# Building a minibinder around a loop tryptophan

A tryptophan, with its broad indole ring, sat in a loop at our site on the chi subunit of DNA polymerase III from Pseudomonadota. Facing it was a helical binder of 63 residues. Every structure and outcome here came from a computer prediction, with nothing measured at the bench.

The target: MSRFDFYHLQRSTLEDALPRLLARVRKGDQRAVVMAGSPERVDGLNSLLWTFDAGSWLPHGTARDGDGADQPVWLTIDEENPNGAEVLVLTDGVWPSDPARFARILLLFDGGDDSAVARARGHWKAMRENGHELHYWQQDERGGWEEKARAAADPGPSKS

The starting binder: MTEEELRLKKKIYKALVKNGFDPEDVFGDDDGEAEELYSKLMSSDSEDEVLEEYVKELREKQQ

A model of the two together, with the target as the first chain:
């Protein structure tokens, strides 16, 4: 069983939200994989994490840097976990074949894109049917995250 | 951030990680420590010597 957190991006972009969410993951001493939709997006997010805040030292790496096992945050287009991360962050509408291999999944989706919202809703329904713990977040006027819905884990989907 | 500052940031990051330090823990809420290190690196003939000395200081703080 895993925990899925659905972040509905309304007032901020992926570029505003991702560094803050990763900072929270790292404050909890956890590792993350960020799965993006293209090599160009990986390059853009990598550059973002170096530059979004000159005082931030958020650790991160990509295949260009190598040494994936040593990177607390790993940016990739592939379904992989070279750094032993507990947290998977999904961007760009990507959905790997087995996200529940991770203990916690953060799905960031563009609330201004009706297709992205529809896909997120479908993923919510499917993960609830599989008995996972779910949380749905929207931003308030100050950019803080408010939980708007949740589903408790259901450990009994097996007929055994 | 200038290209030179970014280059130095990456060099600092790699030196710390290679030596078992987490840059977030080192520079966390310390507004001035990274700036002081940048200044030393920008004015130095040997960036590697500055970073080696800095790592040595960090190890001494951990005792």
């Amino acid at each position: 069983m895993s925990r899925f957190d659905f972040y509905h991006l309304q007032r901020s972009t992926l570029e505003d939200a991702l560094p803050r969410l990763l900072a929270r993951v790292r404050k909890g001493d956890q590792r993350a994989v960020v799965m993006a939709g293209s090599p160009e997006r990986v390059d853009g997010l990598n550059s973002l994490l170096w530059t979004f805040d000159a005082g931030s030292w958020l650790p991160h790496g990509t295949a260009r840097d190598g040494d994936g096992a040593d990177q607390p945050v790993w940016l990739t287009i592939d379904e992989e976990n070279p750094n032993g991360a507990e947290v998977l962050v999904l961007t760009d509408g990507v959905w790997p074949s087995d996200p529940a291999r991770f203990a916690r999944i953060l799905l960031l989706f563009d609330g201004g894109d009706d297709s992205a919202v529809a896909r997120a809703r479908g993923h919510w329904k499917a993960m609830r049917e599989n008995g996972h713990e779910l949380h749905y977040w929207q931003q308030d006027e100050r950019g803080g995250w408010e939980e708007k819905a949740r589903a408790a884990a259901d450990p009994g989907p097996s007929k055994s | 951030m200038t290209e030179e500052e970014l280059r130095l940031k990456k060099k600092i990051y790699k030196a710390l990680v290679k030596n078992g330090f987490d840059p977030e823990d080192v520079f966390g809420d310390d507004d001035g420590e990274a700036e002081e290190l940048y200044s030393k690196l920008m004015s130095s003939d040997s960036e590697d010597e500055v970073l080696e000395e800095y790592v040595k200081e960090l190890r001494e703080k951990q005792q």

That tryptophan was the target's Trp57. The binder surrounded it with Lys9, Ile12 and Tyr13 from helix 1, and Pro23, Glu24 and Phe27 from helix 2. Helix 1 also lay against the target's Trp50, and Lys9 hydrogen-bonded to the target's backbone.

Each step mutated the parent, meaning the best design so far. Mutated residues always belong to the binder, and their contact partners to the target.

## 1. Positions 8, 24 and 34

With Leu8 to Ile, Glu24 to Asp and Ala34 to Val, the variant seemed, by prediction, to bind far less strongly than the parent. No reliable pose emerged. Leu8 had no steady contact, and Ala34 in helix 3 only grazed Trp57. Glu24, however, had formed a salt bridge with Arg26 and lain against Trp57, Leu58 and Pro59; the shorter aspartate may have fallen short.

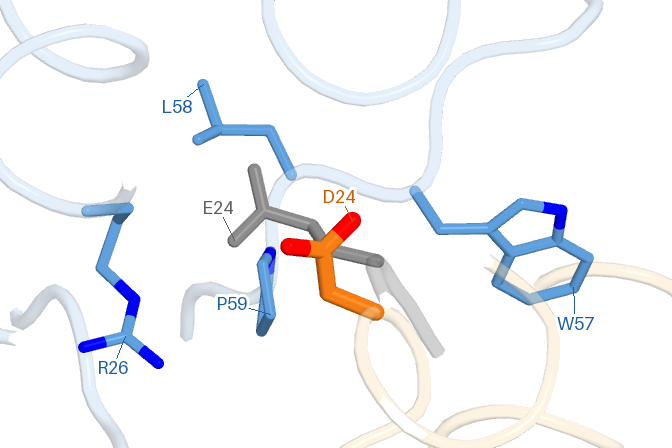
Glu24 to Asp near Arg26, Trp57, Leu58 and Pro59, with the old side chain gray, the new one orange and target residues blue. Only one of the repeated predictions is pictured each time, with dashes for its possible hydrogen bonds; the text follows the consensus of the predictions, so the two can differ.

## 2. Positions 12, 24 and 27

Swapping Ile12 to Glu, Glu24 to Asp and Phe27 to Leu gave a much weaker predicted binder, again without a settled placement. Ile12 and Phe27 had both touched Trp57. A charge beside the indole, a smaller nonpolar cover or the shortened acid could each have been costly.

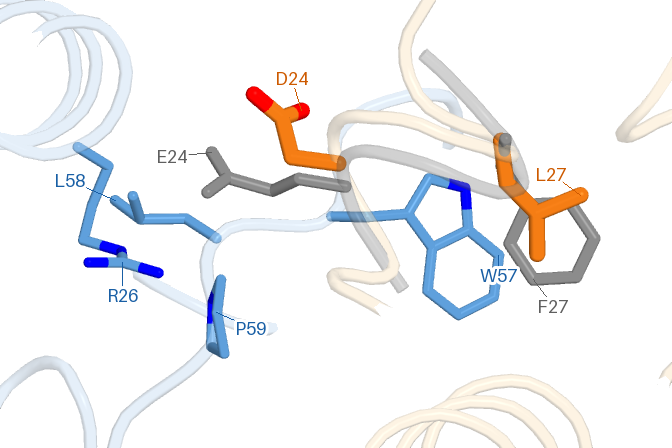
Glu24 to Asp and Phe27 to Leu, beside Arg26, Trp57, Leu58 and Pro59.

## 3. Positions 23 and 29

When Pro23 to Ile and Asp29 to Gly went in, predicted affinity rose. Proline had touched Trp57; isoleucine reached Pro59 too, and Tyr13 gained a hydrogen bond to Gln71. Loop position 29 made no steady contact either way. Broader nonpolar packing may have helped, but the mutations were not separated. This became the parent.

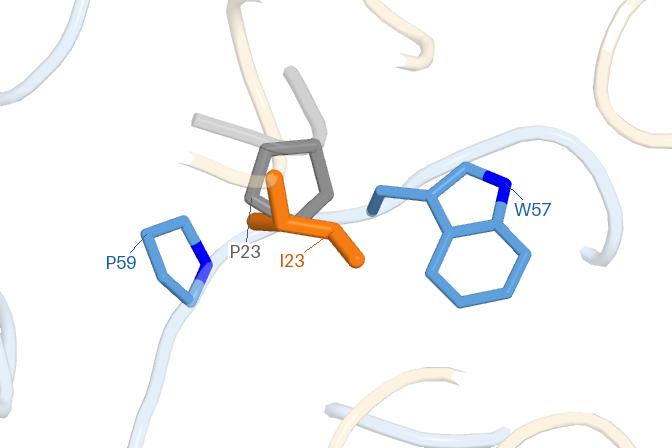
Pro23 to Ile, with Trp57 and Pro59.

## 4. Positions 8 and 27

Leu8 to Tyr and Phe27 to Met left a binder predicted to be about as good, so the parent stayed. Position 8 still had no steady partner. Methionine took over the contact with Trp57, suggesting that a flexible nonpolar chain could replace the ring.

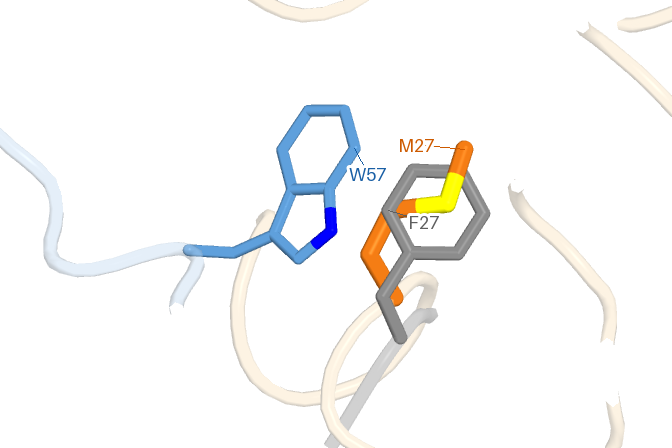
Phe27 to Met against Trp57.

## 5. Positions 12 and 27

With Ile12 to Thr and Phe27 to Met, the parent was roughly matched in predicted binding, and was kept. Both new residues touched Trp57, threonine preserving isoleucine's branched shape. Tyr13 gained packing on Trp57 but lost its bond to Gln71.

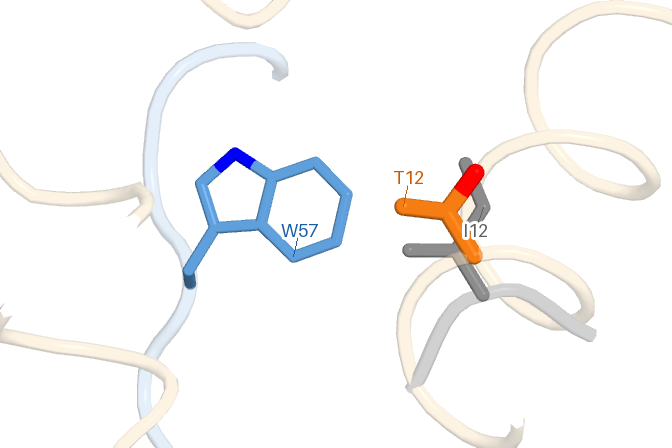
Ile12 to Thr next to Trp57.

## 6. Positions 6, 23 and 27

Following Leu6 to Tyr, Ile23 to Val and Phe27 to Trp, computed affinity dropped sharply. The binder could not be placed with confidence. Leu6 in helix 1 had rested on Trp50 and Thr51, the other two on Trp57, and larger rings may have crowded either tryptophan.

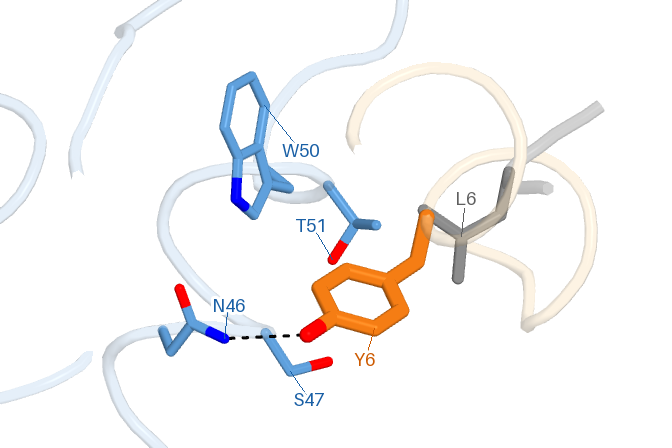
Leu6 to Tyr near Asn46, Ser47, Trp50 and Thr51.

## 7. Positions 6, 34 and 38

The variant with Leu6 to Phe, Ala34 to Val and Tyr38 to Phe appeared in the prediction to bind far more weakly, and its pose was uncertain. In helix 3, Ala34 had touched Trp57 and Tyr38 had skimmed it. Once more a ring had replaced the leucine against Trp50, a suggestive pattern but no proof.

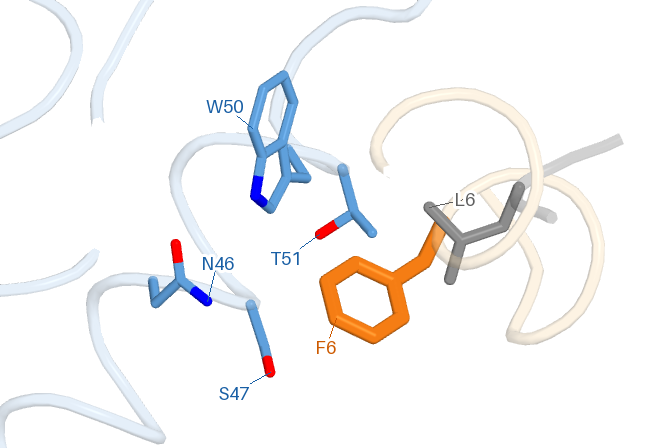
Leu6 to Phe facing Asn46, Ser47, Trp50 and Thr51.

## 8. Positions 23, 24 and 34

Swap in Ile23 to Phe, Glu24 to Trp and Ala34 to Ile, and the predicted binder ended up far weaker. No dependable complex formed. All three added bulk around Trp57 and Pro59, and tryptophan could not supply glutamate's salt bridge with Arg26.

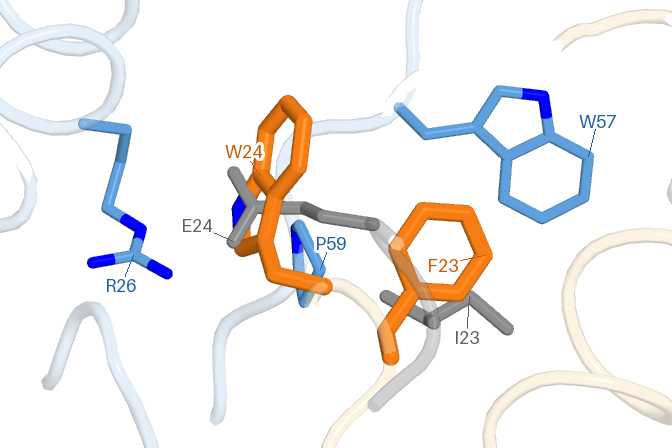
Glu24 to Trp and Ile23 to Phe, near Arg26, Trp57 and Pro59.

## 9. Positions 27 and 34

When we put in Phe27 to Met and Ala34 to Val, modelled affinity went up. Methionine held the contact with Trp57, while valine only brushed it. Tyr13 again traded its Gln71 bond for packing on Trp57. Met27 had appeared in two neutral variants, hinting at valine or the pairing, though the contacts offered no clear explanation. Both were carried forward.

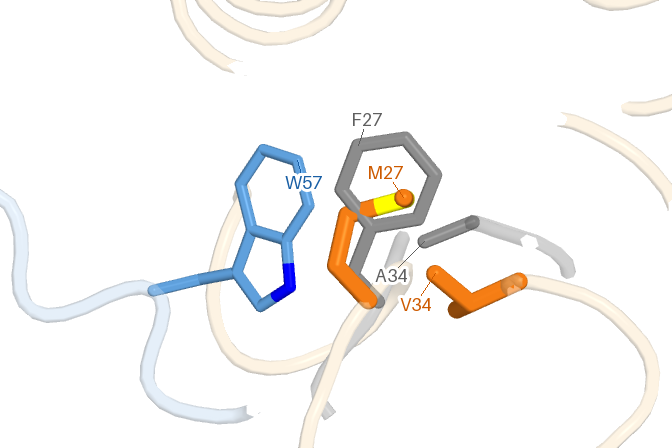
Phe27 to Met and Ala34 to Val around Trp57.

## 10. Positions 10, 13, 23 and 53

Lys10 to Ile, Tyr13 to Gln, Ile23 to Pro and Glu53 to Ile left predicted binding about level, and the parent stood. Ile10 still touched Trp50, Pro23 kept Trp57 and Pro59, and position 53 in helix 4 had no steady contact. Glutamine preserved tyrosine's packing and its hydrogen bond to the His60 backbone, so the ring looked dispensable. Lys14 gained a salt bridge with Asp65, while Lys9 lost its bond to the Trp50 backbone.

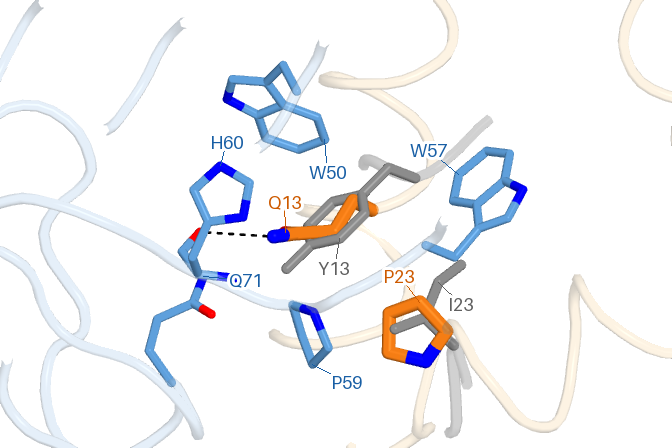
Tyr13 to Gln and Ile23 to Pro, among Trp50, Trp57, Pro59, His60 and Gln71.

## 11. Positions 12 and 23

With Ile12 to Thr and Ile23 to Pro, the parent remained by far the better predicted binder. Both residues still touched Trp57, but position 23 lost Pro59. Each mutation had appeared in a neutral variant, so perhaps trimming both left too little nonpolar cover. The contacts hardly explained so large a fall.

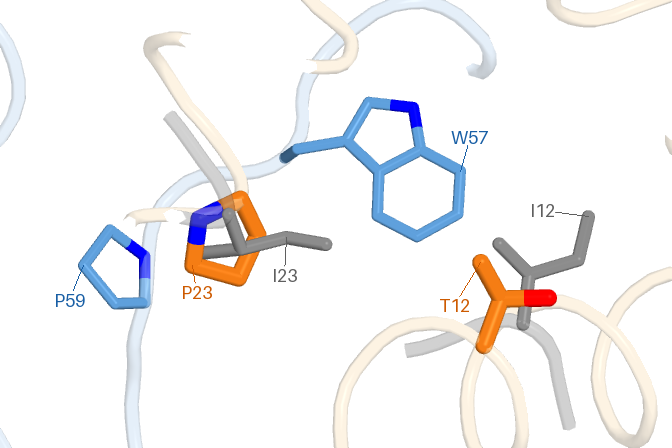
Ile23 to Pro and Ile12 to Thr, with Trp57 and Pro59.

## 12. Positions 13, 23 and 35

After Tyr13 to Ser, Ile23 to Pro and Glu35 to Gln, expected affinity increased over the parent's. Serine kept Trp50 and Trp57 but gave up Pro59 and the His60 bond. Pro23 touched Trp57 and Pro59, and position 35 in helix 3 had no steady partner. Elsewhere, Asp22 formed a salt bridge with Arg26, Val17 reached Asp70 and Glu24 met Trp57, while Met1 left Ala54. The smaller serine may have let the binder settle differently. This became the parent.

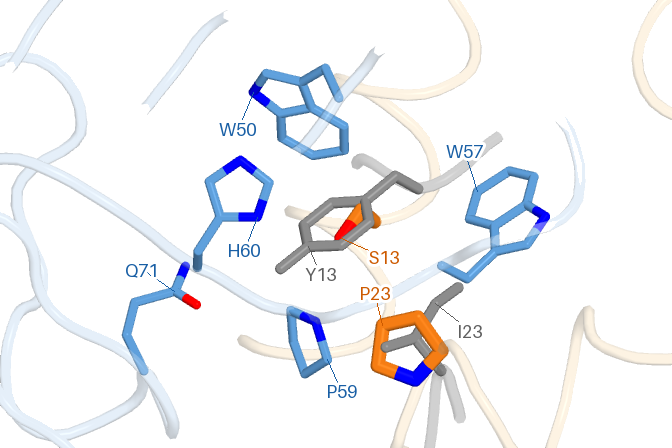
Tyr13 to Ser and Ile23 to Pro, beside Trp50, Trp57, Pro59, His60 and Gln71.

## 13. Positions 9, 12, 23 and 24

Lys9 to Pro, Ile12 to Leu, Pro23 to Ala and Glu24 to Ile gave a variant that seemed, computationally, to bind much less strongly. Its position was unresolved. All four original residues had touched Trp57, and Lys9 had hydrogen-bonded to the backbone of Ala54 and Ser56. Proline could not offer those bonds and may have distorted helix 1.

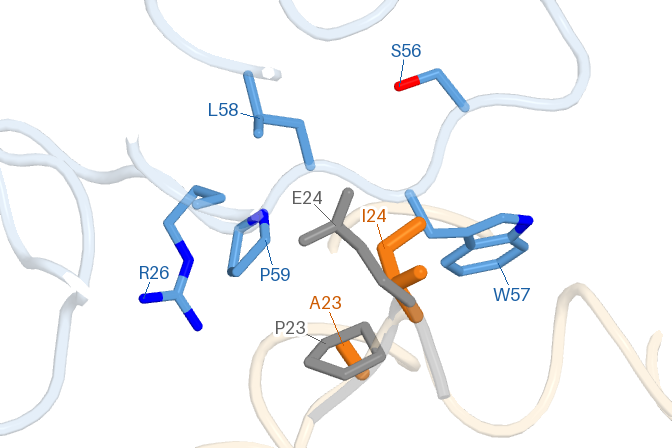
Glu24 to Ile and Pro23 to Ala, laid onto the parent's pose near Arg26, Trp57 and Pro59.

## 14. Positions 1, 10, 12 and 27

Swapping Met1 to Phe, Lys10 to Phe, Ile12 to Tyr and Met27 to Val produced a far weaker predicted binder with no trustworthy pose. Lys10 had lain on Trp50, which the terminal Met1 scarcely reached, and Ile12 and Met27 on Trp57. The new rings may not have fitted, or valine may have been too short.

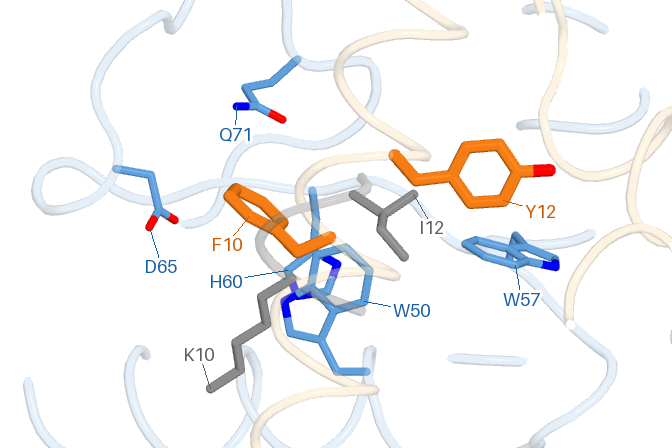
Lys10 to Phe and Ile12 to Tyr, near Trp50, Trp57, His60, Asp65 and Gln71.

## 15. Positions 6, 13, 23 and 24

When Leu6 to Trp, Ser13 to Met, Pro23 to Ala and Glu24 to Trp went in, predicted affinity fell steeply. No convincing placement remained. Leu6 and Ser13 had touched Trp50, while Pro23 and Glu24 had lined Trp57 and Pro59. Tryptophans at both patches may have been too bulky.

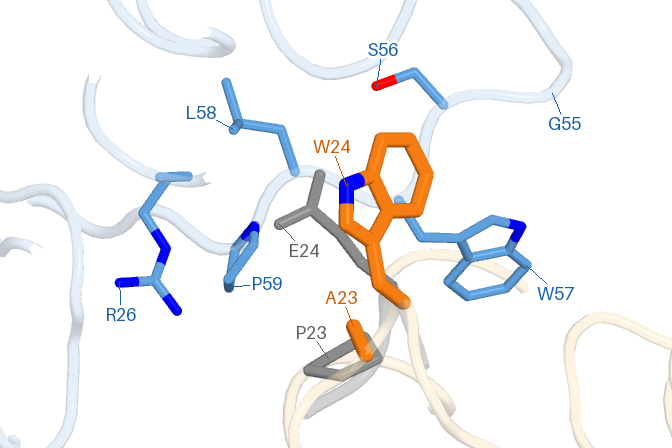
Glu24 to Trp and Pro23 to Ala, overlaid on the parent's pose by Arg26, Trp57 and Pro59.

## 16. Positions 22, 23, 24 and 27

Asp22 to Pro, Pro23 to Arg, Glu24 to Asp and Met27 to Phe left a much weaker binder in the prediction, without a clear pose. The last three positions had all touched Trp57. Loop residue Asp22 had paired with Arg26, so removing that acid and adding arginine next door may have turned attraction into repulsion.

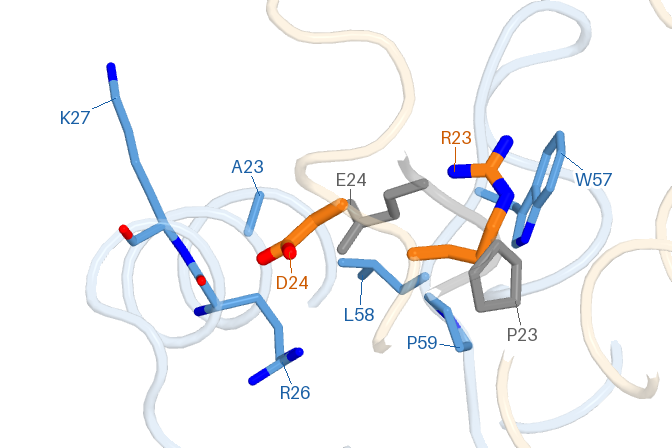
Glu24 to Asp and Pro23 to Arg, near Arg26, Lys27, Trp57 and Pro59 of the target.

## 17. Positions 28, 33, 42 and 43

With Gly28 to Ala, Glu33 to Arg, Met42 to Lys and Ser43 to Ala, the parent was outperformed in predicted binding. Ala28, in a loop, newly grazed Gly55 and Trp57; the helix 3 mutations made no steady contact. Glu24 gave up packing on Leu58 and Pro59 but gained hydrogen bonds to the Trp57 backbone. Asp22 reached Pro59, and Ser13 left Trp57. Alanine may have steadied the loop, though no mutation was isolated. All four were kept.

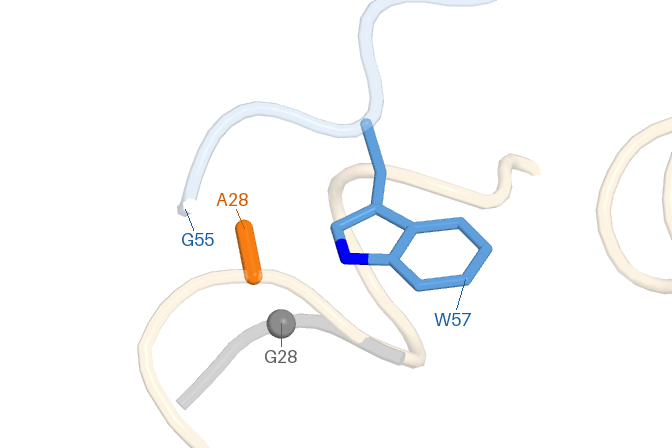
Gly28 to Ala beside Gly55 and Trp57.

## What this target wants

Step 17 gave the best design, with a confidently modelled interface and predicted binding far above the starting binder's.

The final binder: MTEEELRLKKKISKALVKNGFDPEDVMAGDDGRVQELYSKLKASDSEDEVLEEYVKELREKQQ

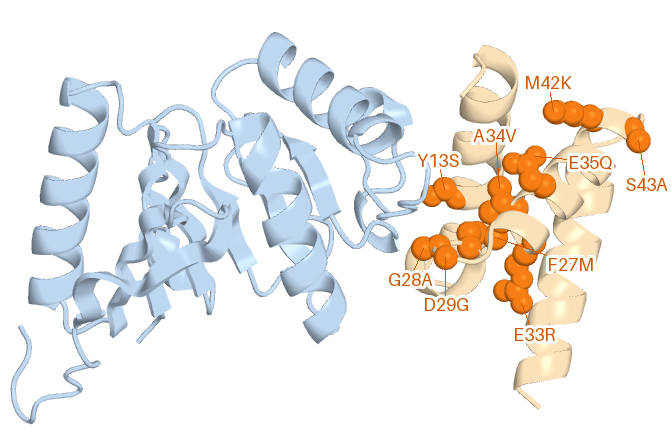
The final complex, with the target pale blue, the binder pale orange and side chains that differ from the start as orange spheres.

The predictions favored surrounding the target's Trp57 with modest nonpolar side chains: the binder's Ile12, Pro23, Met27 and Val34. Against Trp50 they favored Leu6, the aliphatic stems of Lys9 and Lys10, and a small serine at 13, where no ring was needed.

Polar contacts completed the site. Lys9 hydrogen-bonded to the backbone of Ala54 and Ser56, and Glu24 to that of Trp57 and Leu58. Asp22 paired with Arg26 and Lys18 with Asp67, while Val17 rested on Asp70 and Gln71.

The predictions argued against replacing Glu24, putting rings at position 6, and combining Thr12 with Pro23. The first two always came with other mutations, so they remain cautions rather than isolated effects.